The chemical problem at this site on a putative pterin-4-alpha-carbinolamine dehydratase from Gammaproteobacteria is one of mixed charge. Several arginines share a largely helical surface with acidic side chains, a tryptophan and a histidine, and an antibody Fv has to accommodate them all. Every structure here is a model, and every effect on binding is a computed estimate that no experiment has checked.

Target: MSLSERQCRPCEGGTERLPVERARKLLRQLEDWRMDADGLEIKRTFRIEGFSRVLDFINRLAWLSHRQGHHPDFRVFPGGCVVRYSTHAIGGLSENDFICAARLDRLARD

Starting Fv: VH: QVQLVQSGAEVKKPGASVKVSCKASGYNILDDAMVWVRQAPGQGLEWMGDLLPKFNLTFYSENFKGRVTMTRDTSTSTVYMELSSLRSEDTAVYYCARDVPRKFALSHWGQGTLVTVSS VL: DIQMTQSPSSLSASVGDRVTITCQASQDVDRDLSWYQQKPGKAPKLLIYYANRLEDGVPSRFSGSGSGQDYTLTISSLQPEDFATYYCLQTVEASMTFGQGTKLEIK

Numbering runs sequentially along each chain. Antibody residues are marked heavy or light, and the others belong to the target. Each trial is compared with the reference, the best design so far, which is initially the starting Fv.

Trial 1 makes light Arg31Asn in CDR-L1, where the arginine rests against target Met1. The variant is predicted to bind far worse. It has no reliable modeled pose, and that one contact does little to explain so large an effect.

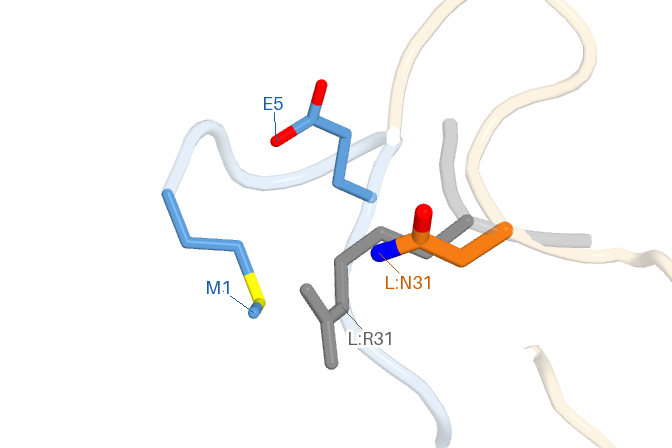
Light Arg31Asn near target Met1 and Glu5, with the old side chain gray, the new one orange and target residues blue. Each close-up shows one of several predicted models, with close polar atoms joined by dashes; the text follows the consensus of the predictions, so the two can differ.

Trial 2 combines light Tyr50Leu, Glu93Tyr and Ala94Leu. Light Tyr50, in CDR-L2, hydrogen-bonds to the target Glu5 backbone and lies against Gln7. In CDR-L3, light Glu93 forms a salt bridge with target Arg106 near the like-charged Asp110, and light Ala94 touches target Trp63. The set is predicted to be strongly deleterious. The Fv cannot be placed with confidence, and lost polar contacts or added bulk could each be responsible.

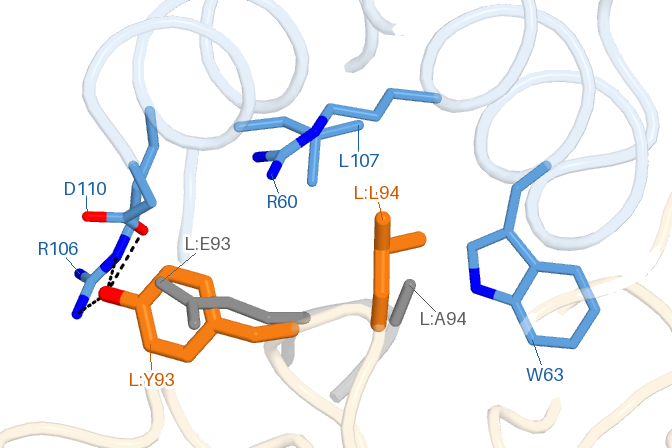
Light Glu93Tyr and Ala94Leu with target Arg60, Trp63, Arg106, Leu107 and Asp110.

Trial 3 tests light Tyr50Thr alone, replacing the ring that contacts target Glu5 and Gln7. The mutation is predicted to be neutral, and the reference stands. Threonine keeps the Gln7 contact but loses the backbone hydrogen bond. Light Asp32 gains a bond to target Gln7, which may compensate.

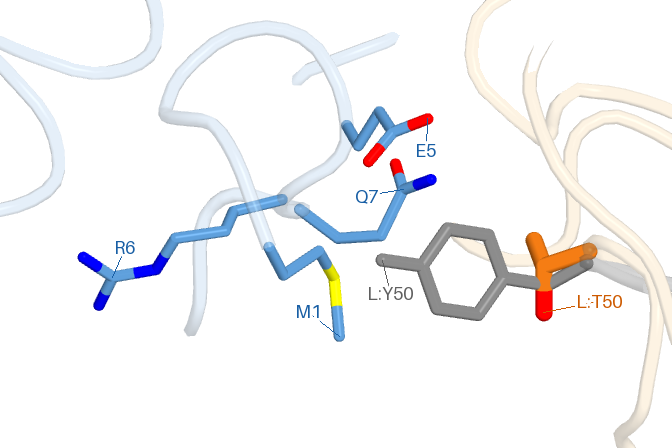
Light Tyr50Thr beside target Met1, Glu5, Arg6 and Gln7.

Trial 4 pairs heavy Asp50Trp, in CDR-H2, with light Ala94Tyr. The aspartate grazes target Trp63, and the alanine sits against it. This pair is predicted to destabilize the complex greatly. No dependable pose emerges, perhaps because two large rings crowd the tryptophan.

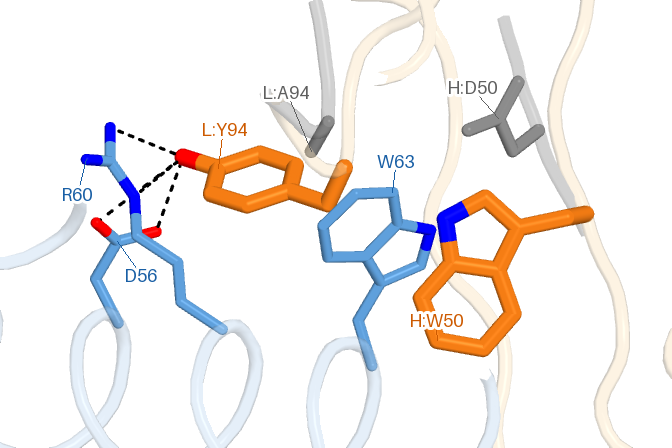
Light Ala94Tyr and heavy Asp50Trp with target Asp56, Arg60 and Trp63.

Trial 5 brings together heavy Pro101Arg, light Asp30Asn and light Arg31Asn. The CDR-H3 proline contacts target His66, and light Arg31 contacts target Met1. Light Asp30 lies against target Ser4 and the like-charged Glu5 while forming a salt bridge with Arg106. The combination is predicted to bind better and becomes the reference. Heavy Arg101 hydrogen-bonds to the target His66 backbone and extends along Arg67. Light Asn30 bonds to target Arg106 and the Ser4 backbone, plausibly keeping polar contact without repelling Glu5. Light Asn31 only brushes the target. It was very costly alone, so its effect seems to depend on context, or its partners outweigh it.

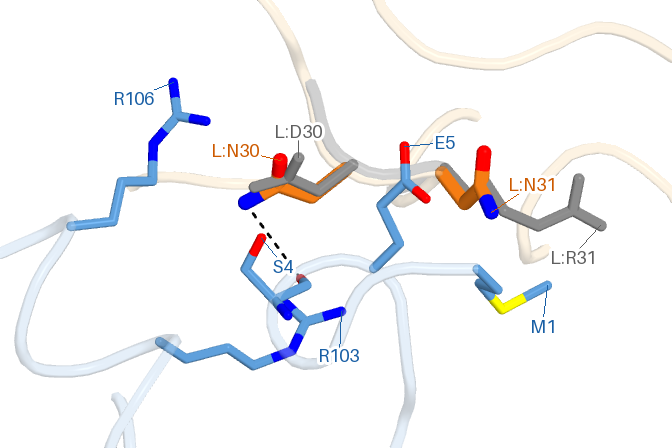
Light Asp30Asn and Arg31Asn with target Met1, Ser4, Glu5, Arg103 and Arg106.

Trial 6 introduces heavy Asp31Asn, light Asn30Asp and light Thr91Ile. Heavy Asp31 makes a backbone hydrogen bond with target His66, light Asn30 bonds to target Ser4 and Arg106, and light Thr91 bonds twice to target Arg67. By the score, the variant is inferior. The His66 bond survives, but light Asp30 restores the repulsion with target Glu5 along with the salt bridge. Light Ile91 trades both Arg67 bonds for contact with target Trp63. Either light-chain change could account for the decline.

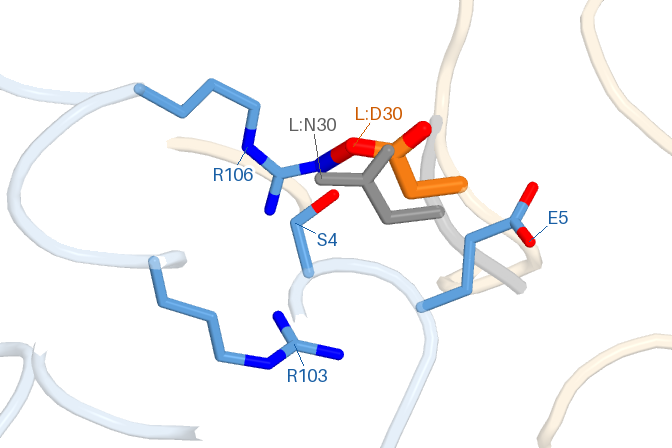
Light Asn30Asp among target Ser4, Glu5, Arg103 and Arg106.

Trial 7 applies light Tyr50Leu and Arg53Ile in CDR-L2. The tyrosine contacts target Glu5 and Gln7, and the arginine hydrogen-bonds to Gln7. Together they are predicted to diminish binding. Leucine still touches Gln7, isoleucine finds no lasting partner, and two light-chain contacts with target Arg106 disappear. Since threonine could forgo the tyrosine's hydrogen bond, losing the arginine may matter more, though this is not isolated.

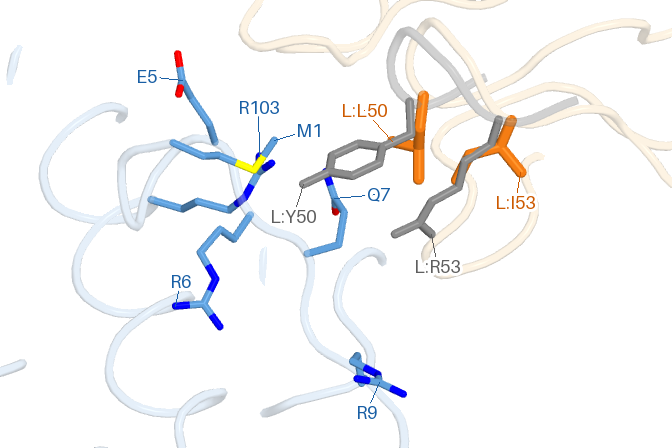
Light Tyr50Leu and Arg53Ile with target Met1, Glu5, Arg6, Gln7, Arg9 and Arg103.

Trial 8 makes light Asp28Thr and Ala94Thr. The aspartate has a backbone hydrogen bond with target Arg106 but sits near Glu5, while the alanine touches target Trp63. The pair is predicted to stabilize the complex, and both mutations are carried forward. Light Thr28 keeps the backbone bond, adds another to Arg106 and removes a like-charge pairing. Light Thr94 retains the Trp63 contact. Charge relief is an attractive explanation, but either threonine may contribute.

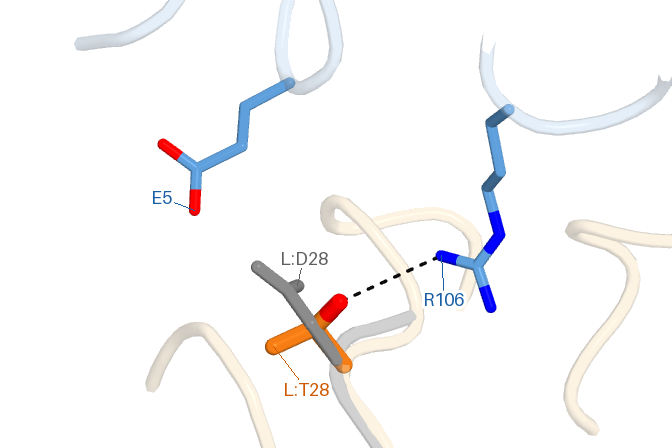
Light Asp28Thr with target Glu5 and Arg106.

Trial 9 couples heavy Phe55Tyr with light Thr94Asp. The CDR-H2 phenylalanine lies against target Ala62 and His66, and the threonine against target Trp63. Predicted binding is about the same, so neither is kept. The tyrosine adds a hydrogen bond to target His71, and the aspartate a salt bridge to target Arg60. The cost of stripping water from these groups may cancel the gains.

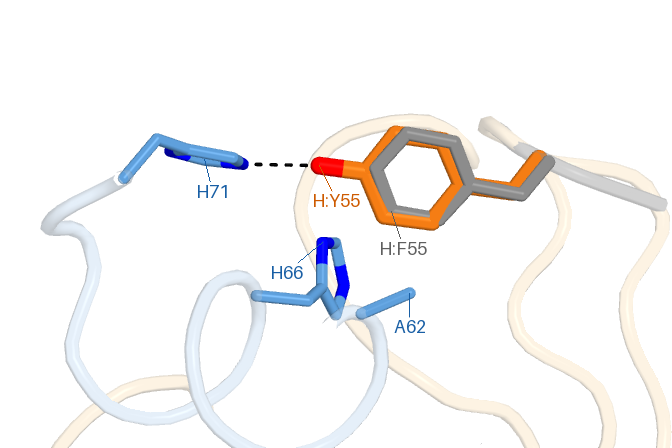
Heavy Phe55Tyr beside target Ala62, His66 and His71.

Trial 10 changes CDR-L1 with light Val29Asn, Asn30Asp and Asp32Leu. The valine skims target Arg106. The asparagine contacts target Ser4 and Glu5 and makes a backbone hydrogen bond with Arg103, which also forms a salt bridge with light Asp32. A large loss of binding is predicted, with no trustworthy pose. Removing Arg103's charge partner while returning an acid beside Glu5 is a plausible cause.

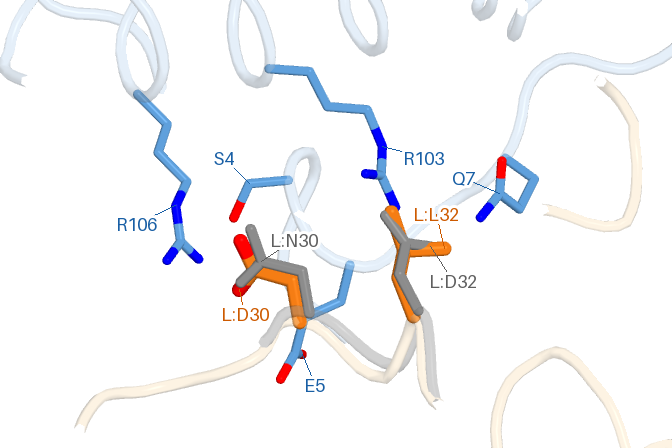
Light Asn30Asp and Asp32Leu, overlaid on the reference pose, with target Ser4, Glu5, Gln7, Arg103 and Arg106.

Trial 11 combines heavy Asp50Leu, heavy Leu52Gln and light Asn30Thr. Heavy Asp50 is at the edge of target Trp63, heavy Leu52 lies against Trp63 and His66, and light Asn30 contacts target Ser4, Glu5 and Arg103. The variant is far inferior by the score. Its placement is uncertain, although a polar glutamine may be a poor substitute for leucine against the two rings.

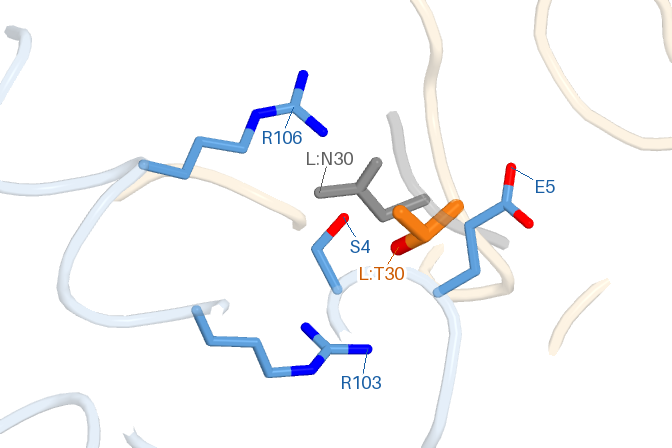
Light Asn30Thr with target Ser4, Glu5, Arg103 and Arg106.

Trial 12 makes only light Glu93Asn, replacing a salt-bridge partner of target Arg106. The mutation is predicted to boost binding and enters the reference. Asparagine makes just glancing contact with target Trp63, Leu107 and Asp110, so new contacts do not explain the gain. The glutamate lay near Asp110 in the starting model, and a small neutral residue may suit this mixed-charge patch better.

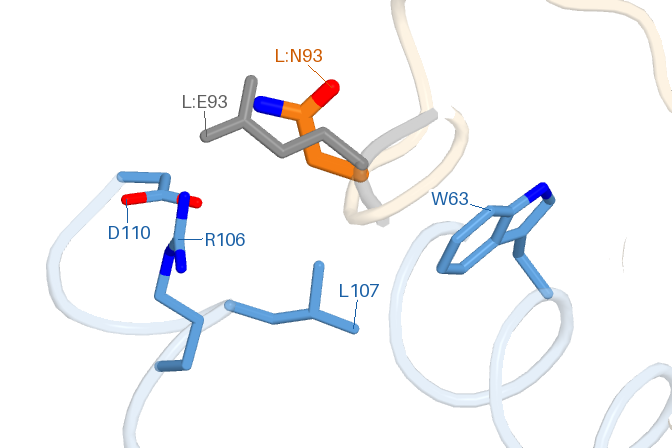
Light Glu93Asn with target Trp63, Arg106, Leu107 and Asp110.

Trial 13 pairs heavy Leu57Phe with light Asn30Ser. The leucine touches target Asn59, and the asparagine touches target Ser4, Glu5 and Arg103. These mutations are predicted to be highly deleterious. Phenylalanine adds contact with target Ala62. Serine gives up Ser4 and Arg103 and bonds to Arg106, while light Thr28 loses a bond to that arginine. A disturbed CDR-L1 network may be the cause, but the phenylalanine cannot be excluded.

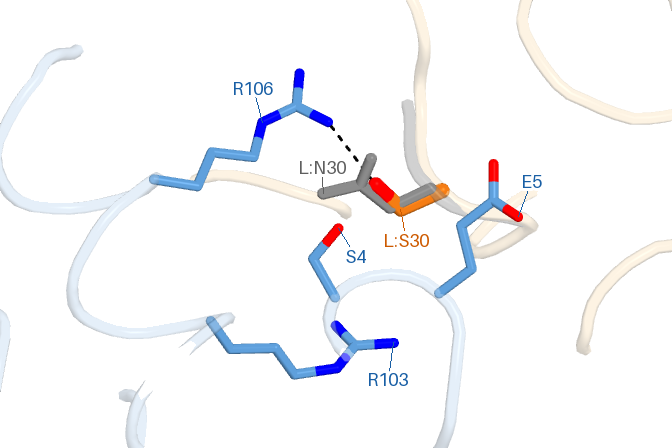
Light Asn30Ser among target Ser4, Glu5, Arg103 and Arg106.

Trial 14 tests heavy Ala33Tyr in CDR-H1, where the alanine just reaches target His66. The design is predicted to bind much worse. Tyrosine contacts both Trp63 and His66, but heavy Leu52 loses the former and heavy Phe55 the latter. The ring apparently displaces neighbors that already fit.

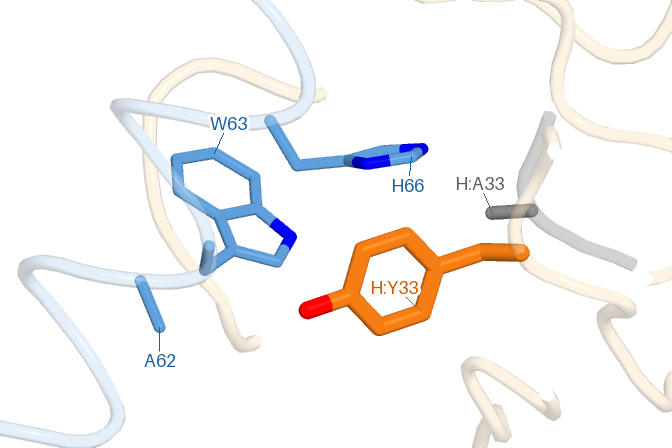
Heavy Ala33Tyr with target Ala62, Trp63 and His66.

Trial 15 makes heavy Phe104Gln and light Tyr50Asp. The CDR-H3 phenylalanine lies against target Arg67 and Gln68, and the tyrosine contacts target Glu5 and Gln7. The pair is predicted to diminish binding and is not kept. Glutamine bonds twice to Arg67 but leaves Gln68, while aspartate bonds to Gln7 and loses the Glu5 backbone. The new bonds may not repay the lost phenylalanine surface or an added acid near Glu5.

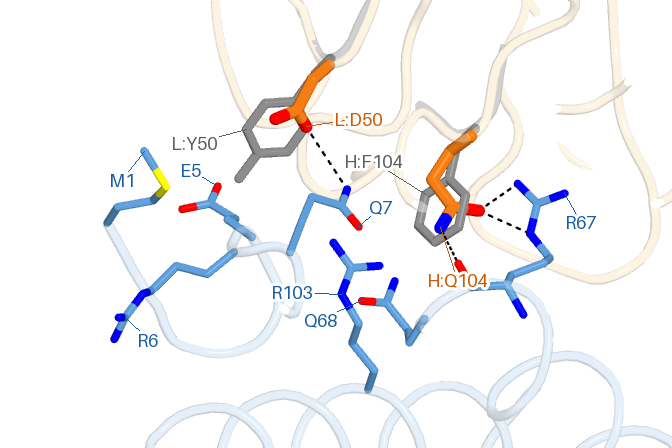
Heavy Phe104Gln and light Tyr50Asp with target Met1, Glu5, Arg6, Gln7, Arg67, Gln68 and Arg103.

The best design overall comes from trial 12, carrying heavy Pro101Arg and light Asp28Thr, Asp30Asn, Arg31Asn, Glu93Asn and Ala94Thr. It has a confidently modeled interface and is predicted to bind far better than the starting Fv.

Final Fv: VH: QVQLVQSGAEVKKPGASVKVSCKASGYNILDDAMVWVRQAPGQGLEWMGDLLPKFNLTFYSENFKGRVTMTRDTSTSTVYMELSSLRSEDTAVYYCARDVRRKFALSHWGQGTLVTVSS VL: DIQMTQSPSSLSASVGDRVTITCQASQTVNNDLSWYQQKPGKAPKLLIYYANRLEDGVPSRFSGSGSGQDYTLTISSLQPEDFATYYCLQTVNTSMTFGQGTKLEIK

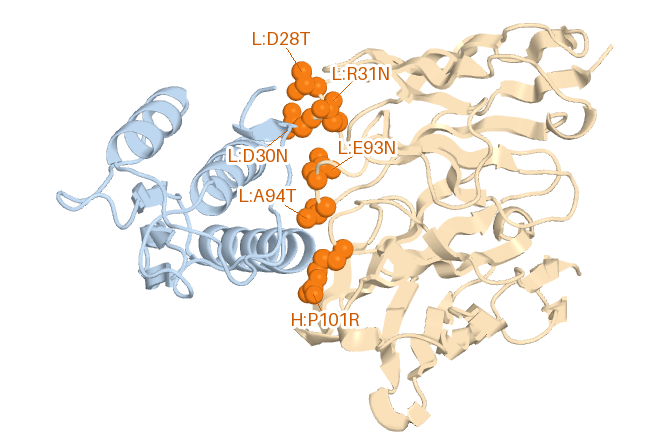
The whole final complex, with the target pale blue, the Fv pale orange and side chains that differ from the start as orange spheres.

For this target, the predictions favor hydrophobic cover of Trp63 and His66 from heavy Leu52, Phe55 and Phe59, with small residues at heavy 33 and light 94. Target Arg67 is held by heavy Asp99, Arg101, Arg102 and Phe104, and target Arg103 by light Asp32. Around target Glu5, Arg106 and Asp110, the favored side chains are neutral and polar: threonine at light 28 and asparagine at light 30 and 93. Light 50 accepts tyrosine or threonine. Many of these preferences rest on grouped mutations or untested contacts. The models argue against extra bulk beside Trp63, acids close to the target's own acids, and trading hydrophobic contact for hydrogen bonds on the assumption that more bonds must help.